The target is Enolase-phosphatase E1, a bacterial enzyme. The site considered here is mostly helical, with adjoining loops, and combines hydrophobic surface with acidic and basic patches. The binder is a minibinder of 91 residues.

Target sequence: MGIRAIVVDTAGTTTDLTFIQDVLFPYSVKALPDFLAQNQHNVLVENCICDTRDIALEPDADLNRVTEILQQWVREDRKATPLKTLQGLIWKQGYAHDEFKGHIFPDFIEAVKRFSAQNLRIYSFSSGSVDAQKLLFSHSDGGDLTEMFNGHFDTRTGNKLDKQAYCNILNTISLSPKQVLFVSDVIEELKAADAAGMMTCQMVRDSKQRTGDFRTINSFDKLVIE

Starting binder sequence: DDDDDDDEDESEEEELDRRFFRRLFRLWREERRERRRRGDDDDDDDDSVLRLLLFLLNNEDEFTPEEIRHGRRYFAEILEIYAFANFFWDN

This is the structural model for those sequences.
């Protein structure tokens, strides 16, 4: 009984984490002034501006001041709903305009083509929503990869640290656990998948990354399925 | 010019979305101000999109069925946007 499906984590496994800190966050800080000026009458953006004033306790803040508050919240790593919502809109627009490259590792781009040619089923499982995952995979350096995926899972399926999420994936794809390989850089996710009976492999992208008792690879080109 | 139907559909959906969100956000801000008066300190709001959804479900009688139907699609998009951004914040 051989592997028939591969489920991949995204951040740190298929998606380069340095891209987040080095490209996405700086892009959002740079884009905020023009984005707010151009979109301030959109009702969702209007609400984010109002929420920023409320959270900051600056009810009279003009648009420039709201922009400064949001930019400072990025620097402070402050998790505020209006900031996250605005960043999501900004990044979605940036992807739509093809402003981002290099966020998907080239070895995964080549591996997904190989796995598809072998008629293996390919899925992703991420804390990011299914539509967010599709956005990321559709704007890769290798073009639109979403056609090679059989599906995407997010936290509606369950917590990535909980065995039940992986049981739910198995039920959805209707395969035996030993036919499904889960690839992730996070040891605790691998433990949860292993507890559900899946085959496991740890992706190790960073030499400082701690490894567990799982098979390891440092590139998808090392992942050969017969 | 035969594609004028697309503009009409966008305008109608946009108006329903605007009406839905303005009412929802007004009620939500009133609720948040009330929590602040009680001394509840959740202004850091990591889970505020889920709380907003639960608030909507607990206040459905403030909205028409038509508004709720159209708002559900747009609210799913807000949840997607927030989850997309949150992915980058949690990693």

In the starting design, the binder's first helix runs along the target from Val43 to Asp54, an acidic binder loop lies near the target's Arg78 and Lys79, and the third helix sits among target residues including Lys84, Gly88 and Trp91. All structures and outcomes described here come from a structural model, so they are plausible predictions that no experiment has checked. Each variant is built on the current lead and compared with it.

We begin with valine in place of the binder's Ile78, which rests against the target's Leu44. Predicted affinity is essentially unchanged, and the starting design remains the current lead. Valine still reaches Leu44, suggesting that either branched hydrophobic side chain can serve here.

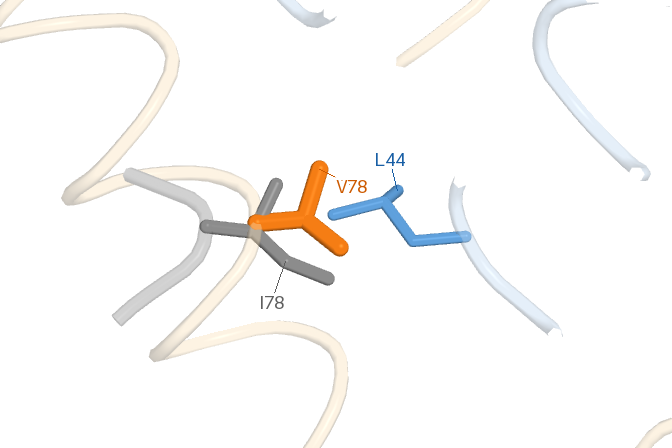
Valine in place of Ile78 beside target Leu44, with the old side chain gray, the new one orange and target residues blue. In every panel, a dashed line is a polar contact in that particular model; the description keeps to bonds found in a majority of the models.

Next comes valine in place of Arg32, a first-helix residue that forms salt bridges with the target's Asp51 and Asp54. This variant ranks far worse. The model cannot place the binder reliably, so there are no new contacts to inspect. Valine has neither the reach nor the charge to pair with aspartate, which probably accounts for the loss.

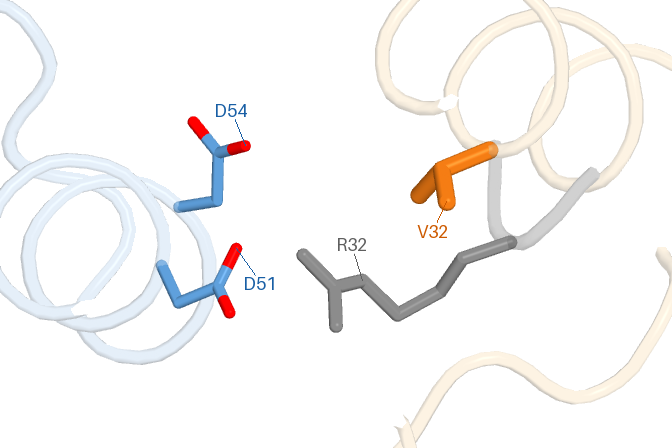
Valine in place of Arg32, with target Asp51 and Asp54.

On the third helix, consider arginine in place of Phe87, whose ring lies against the target's Gly128. The replacement is predicted to impair binding severely, and again the binder's position is uncertain. Glycine leaves the backbone exposed for a flat ring to cover, and a flexible, charged side chain may be a poor substitute.

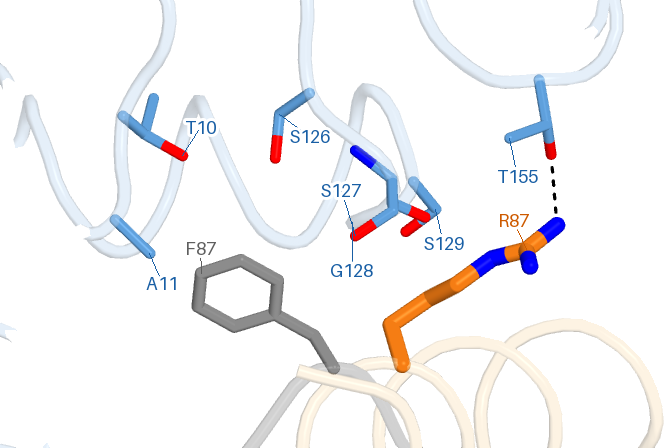
Arginine in place of Phe87, with target Thr10, Ala11 and Ser126 through Ser129.

The next variant has tryptophan in place of both Ser48 and Phe87. Ser48, on the second helix, only grazes the target's Thr81, while Phe87 covers Gly128. Predicted affinity increases greatly, and this becomes the current lead. Trp48 settles against Thr81, and Trp87 reaches Ala132 as well as Gly128. The binder's Asp43 also engages the target, touching Ile55, pairing with Arg78 and hydrogen bonding backbone to backbone with Thr81, although Arg32 loses its bridge to Asp54. More buried surface and a better seated loop could explain the gain, but this comparison alone cannot divide the credit between the replacements.

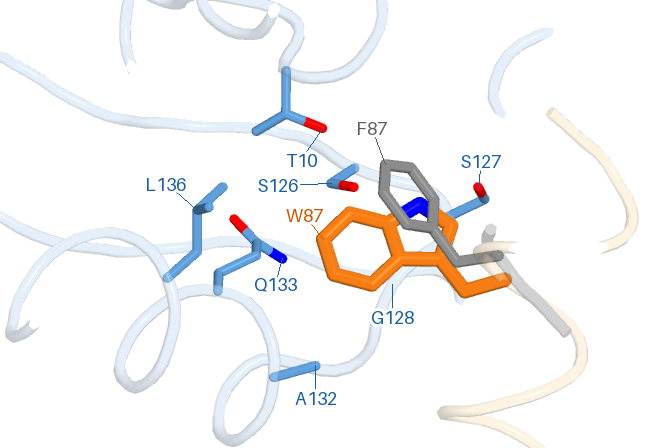
Tryptophan in place of Phe87, with target residues including Gly128, Ala132 and Leu136.

Back on the first helix, aspartate is tried in place of Arg36, which only brushes the target's Asp51, Asp54 and Ile55. The result ranks much worse than the current lead. Asp36 makes no lasting contact, and the binder's Asp43 loses Ile55 and Arg78. Charge acts at a distance, so putting a negative group near an acidic patch can plausibly be costly even where direct contact is slight.

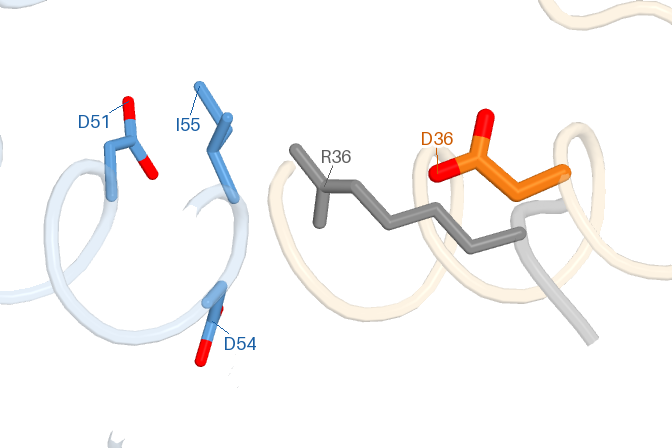
Aspartate in place of Arg36, with target Asp51, Asp54 and Ile55.

Now phenylalanine returns in place of Trp87, which touches the target's Gly128 and Ala132. The ranking hardly moves, and the current lead keeps its tryptophan. Phe87 covers Gly128 without reaching Ala132, while the binder's Phe88 picks up Leu136. This variant differs from the start only by Trp48, so that residue appears to supply most of the earlier gain. Position 87 accepts either ring.

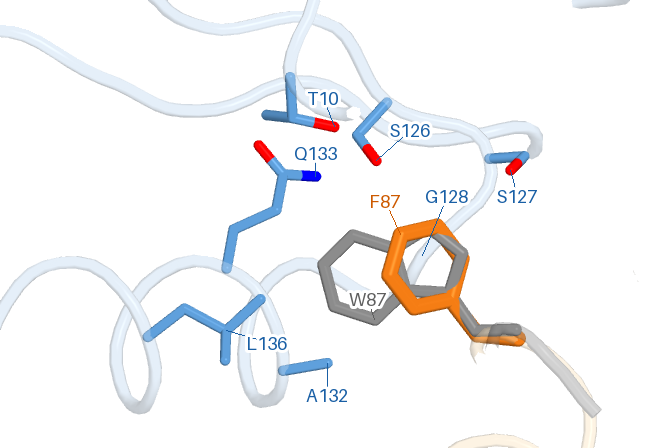
Phenylalanine in place of Trp87, with target residues including Gly128, Ala132 and Leu136.

Another pair puts valine in place of Trp48 and tryptophan in place of Asn86. The old residues lie against the target's Thr81 and Lys84, respectively, and Asn86 also hydrogen bonds to that lysine. Predicted affinity decreases sharply, and no dependable binding arrangement emerges. Shrinking residue 48 may sacrifice useful packing, while a bulky ring at 86 may crowd Lys84. Either or both could be responsible.

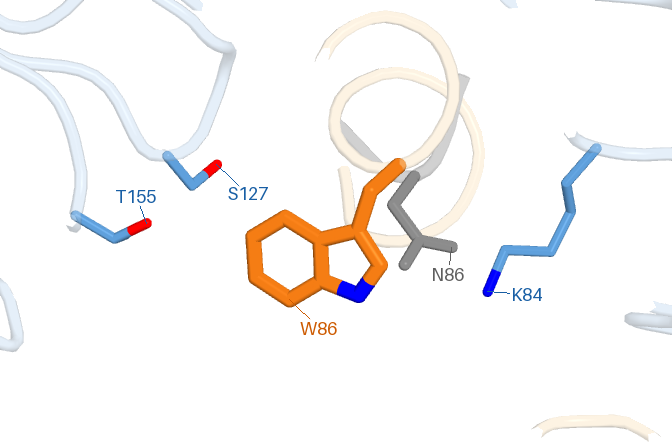
Tryptophan in place of Asn86, with target Lys84, Ser127 and Thr155.

Take next tryptophan in place of Arg29, together with glutamine in place of Glu80. Arg29 hydrogen bonds to the target's Asn47 and touches Cys50; Glu80 hydrogen bonds to Ser129 but sits near the similarly charged Asp131. Together the replacements are predicted to impair binding greatly. Trp29 lies across Cys50, Asp51 and Asp54, and Gln80 hydrogen bonds to Asp131, while the bonds to Asn47 and Ser129 disappear. Covering carboxylates with an uncharged ring may outweigh any relief of repulsion at 80, though the two effects are not separated.

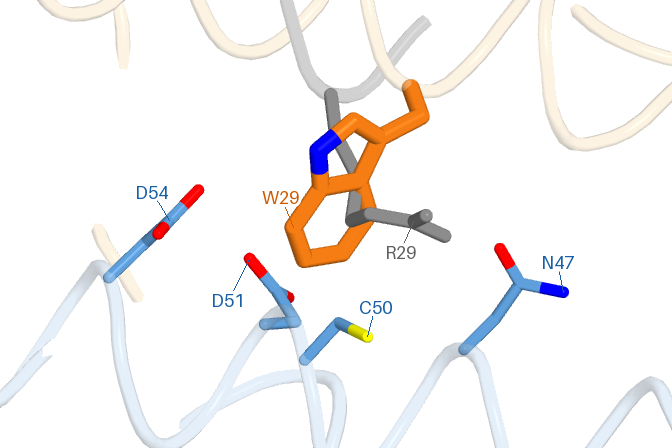
Tryptophan in place of Arg29, with target Asn47, Cys50, Asp51 and Asp54.

The binder's Ala85 fits against the target's Lys84 and Trp91. With asparagine in its place, the design ranks far worse. Asn85 forms a hydrogen bond to the backbone of Lys84, but the binder's Ile78 loses Leu44 and its Glu80 loses Ser129. A larger side chain in this close fit probably shifts the third helix, at a cost the new bond cannot repay.

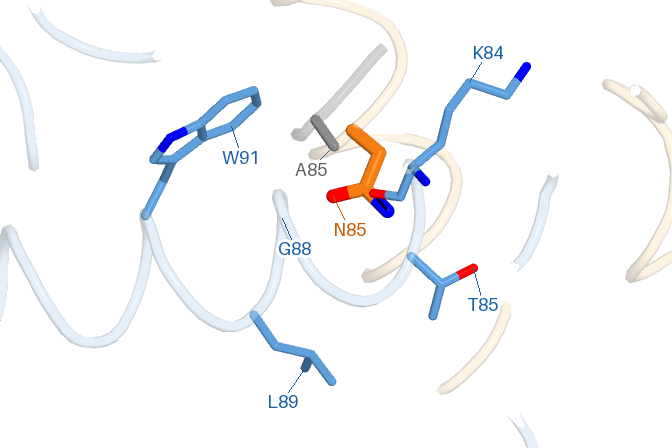
Asparagine in place of Ala85, with target Lys84, Thr85, Gly88, Leu89 and Trp91.

The following variant combines alanine in place of Asp46 with glutamate in place of Ile81. Asp46, in the acidic loop, forms a salt bridge with the target's Lys84, and Ile81 nestles against Gly88 and Leu89. There is a large decrease in predicted affinity. Ala46 has no stable partner, while Glu81 keeps Leu89 and pairs with Lys92; the binder's Ile78 and Ala85 lose Leu44 and Trp91, respectively. The new salt bridge seems not to compensate for the lost one and the poorer hydrophobic fit, but neither replacement can be blamed alone.

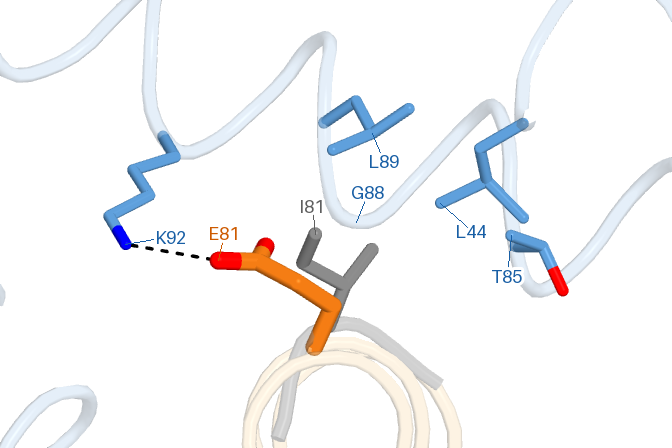
Glutamate in place of Ile81, with target Leu44, Thr85, Gly88, Leu89 and Lys92.

Consider alanine in place of Phe25, whose ring spans the target's Val43, Leu44 and Asn47. This variant ranks worse. Ala25 merely skims Asn47, and the binder's Asp43 loses its hold on Ile55 and Thr81. The binder's Arg29 and Arg32 gain salt bridges to Asp51 and Asp54, respectively, but these apparently do not make up for the missing ring.

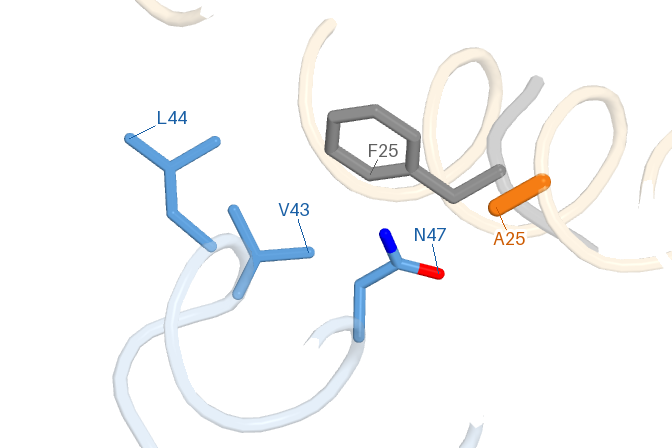
Alanine in place of Phe25, with target Val43, Leu44 and Asn47.

Two positions are revisited with asparagine in place of Arg36 and phenylalanine in place of Ala85. Arg36 borders the target's Asp51, Asp54 and Ile55, and Ala85 meets Lys84 and Trp91. The model predicts a major impairment of binding. Asn36 finds no consistent contact. Phe85 touches Gly88, Trp91, Lys92 and Tyr95, while the binder's Phe84 loses Trp91, as though the rings compete for space. The result fits both a need for positive charge at 36 and a size limit at 85, without isolating either.

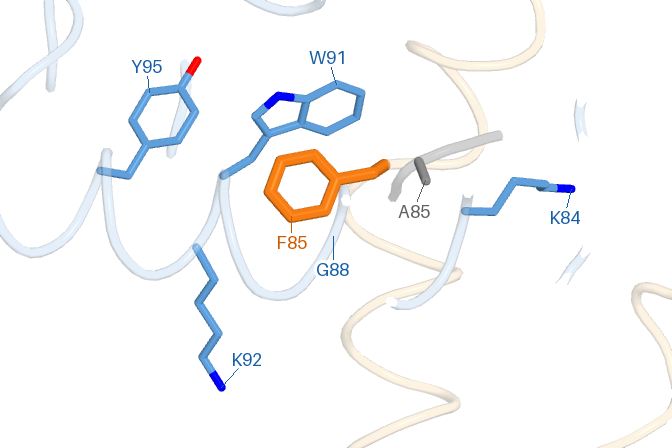
Phenylalanine in place of Ala85, with target Lys84, Gly88, Trp91, Lys92 and Tyr95.

Arginine in place of Ile81 changes only the residue lying on the target's Gly88 and Leu89. It ranks far below the current lead. Arg81 holds no persistent contact with the target. Together with the glutamate variant, this suggests that the patch favors a hydrophobic side chain over either charge, and the nearby Lys92 may also repel arginine.

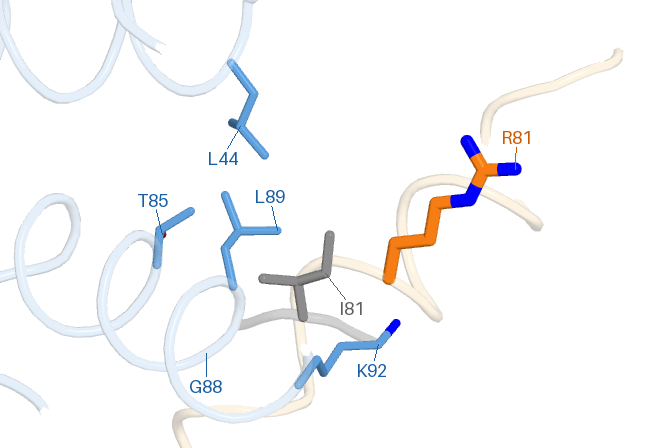
Arginine in place of Ile81, with target Leu44, Thr85, Gly88, Leu89 and Lys92.

Next, leucine goes in place of both Phe84 and Phe88. Phe84 contacts the target's Gly88, Trp91, Lys92, Tyr95, Ala132 and Leu135, while Phe88 meets Ile20, Leu24 and Trp91. Predicted affinity stays about level, and the current lead is retained. Leu88 preserves its position's contacts, whereas Leu84 touches its neighbors only lightly. Hydrophobic character may matter more here than aromatic rings, although the contacts do not explain why looser packing at 84 costs so little.

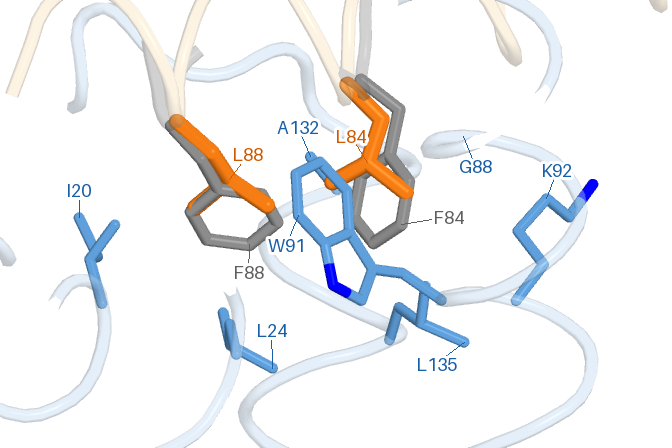
Leucine in place of Phe84 and Phe88, with target residues including Ile20, Leu24, Trp91 and Leu135.

Another variant places asparagine in place of Trp48, which rests on the target's Thr81, and glycine in place of Asn86, which hydrogen bonds to Lys84. Predicted affinity falls steeply. Asn48 still touches Thr81 and even hydrogen bonds to it, but Gly86 scarcely meets Lys84, and the binder's Asp43 loses Ile55 and Thr81. The large ring may be needed to seat the loop, and glycine may also destabilize the third helix. Because both changed, their shares remain unknown.

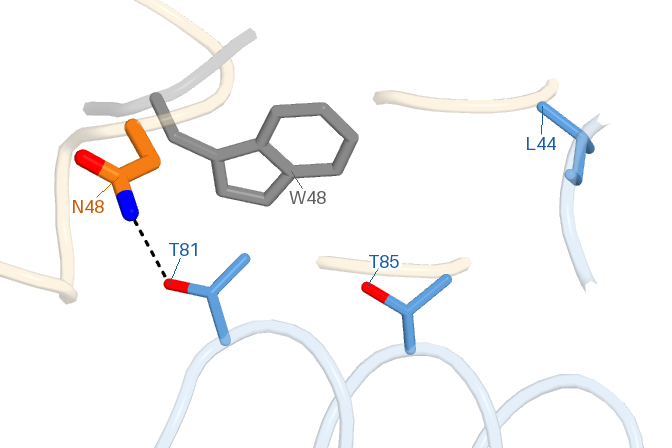
Asparagine in place of Trp48, with target Leu44, Thr81 and Thr85.

Now consider tyrosine in place of Trp28, a first-helix residue with no sustained target contact. The replacement is predicted to improve binding, and this variant becomes the current lead. Tyr28 makes no regular contact either, though the binder's Ala85 now reaches the target's Gln87. The contacts do not account for the gain; an adjustment within the binder is one possibility.

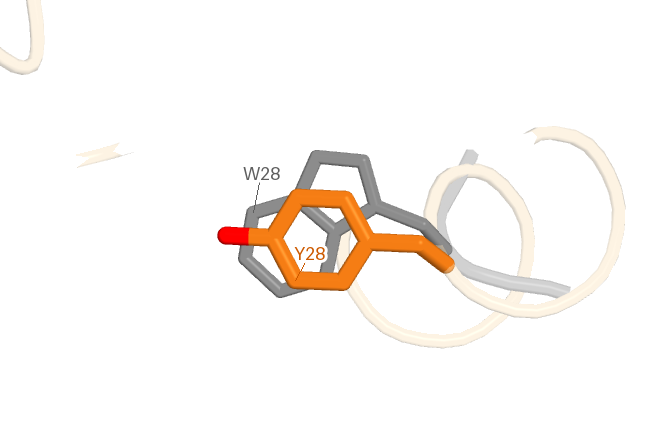
Tyrosine in place of Trp28, with no target residue close enough to be drawn.

This variant is the best overall. It carries tyrosine in place of Trp28 and tryptophan in place of both Ser48 and Phe87, ranks far better than the start, and has a confidently predicted interface.

Final binder sequence: DDDDDDDEDESEEEELDRRFFRRLFRLYREERRERRRRGDDDDDDDDWVLRLLLFLLNNEDEFTPEEIRHGRRYFAEILEIYAFANWFWDN

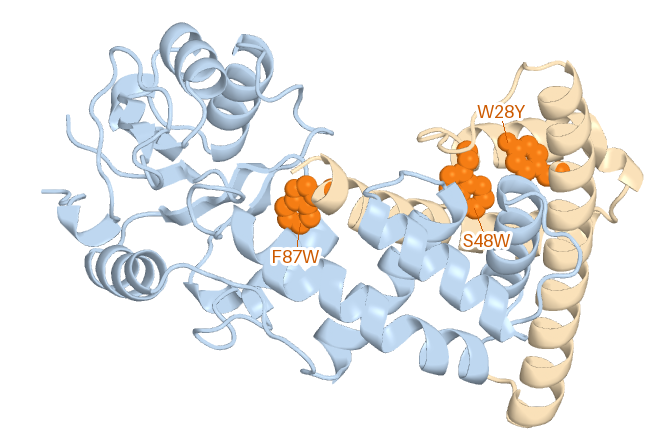
The whole final complex, with the target pale blue, the binder pale orange and side chains that differ from the start as orange spheres.

For this target, the predictions favor a first helix with a large hydrophobic residue at 25, against the target's Val43 and Leu44, and arginines at 32 and 36, facing the acidic patch of Asp51 and Asp54. They favor tryptophan at binder position 48 on the target's Thr81, beside an acidic loop that meets Arg78 and Lys84, and tyrosine over tryptophan at 28.

On the third helix, the model prefers a hydrophobic residue at 81, alanine at 85 and an aromatic ring at 87 over the target's Gly128. It tolerates valine at 78 and leucines together at 84 and 88. The binder's Arg29, Asp46, Glu80 and Asn86 are reasonable to keep, though they were changed only in pairs, and Trp89 makes broad contact around the target's Lys84 but was never varied. The predictions argue against removing positive charge opposite the aspartates, putting charge at 81 or 87, enlarging residue 85, or trading a good hydrophobic fit for an extra hydrogen bond or salt bridge.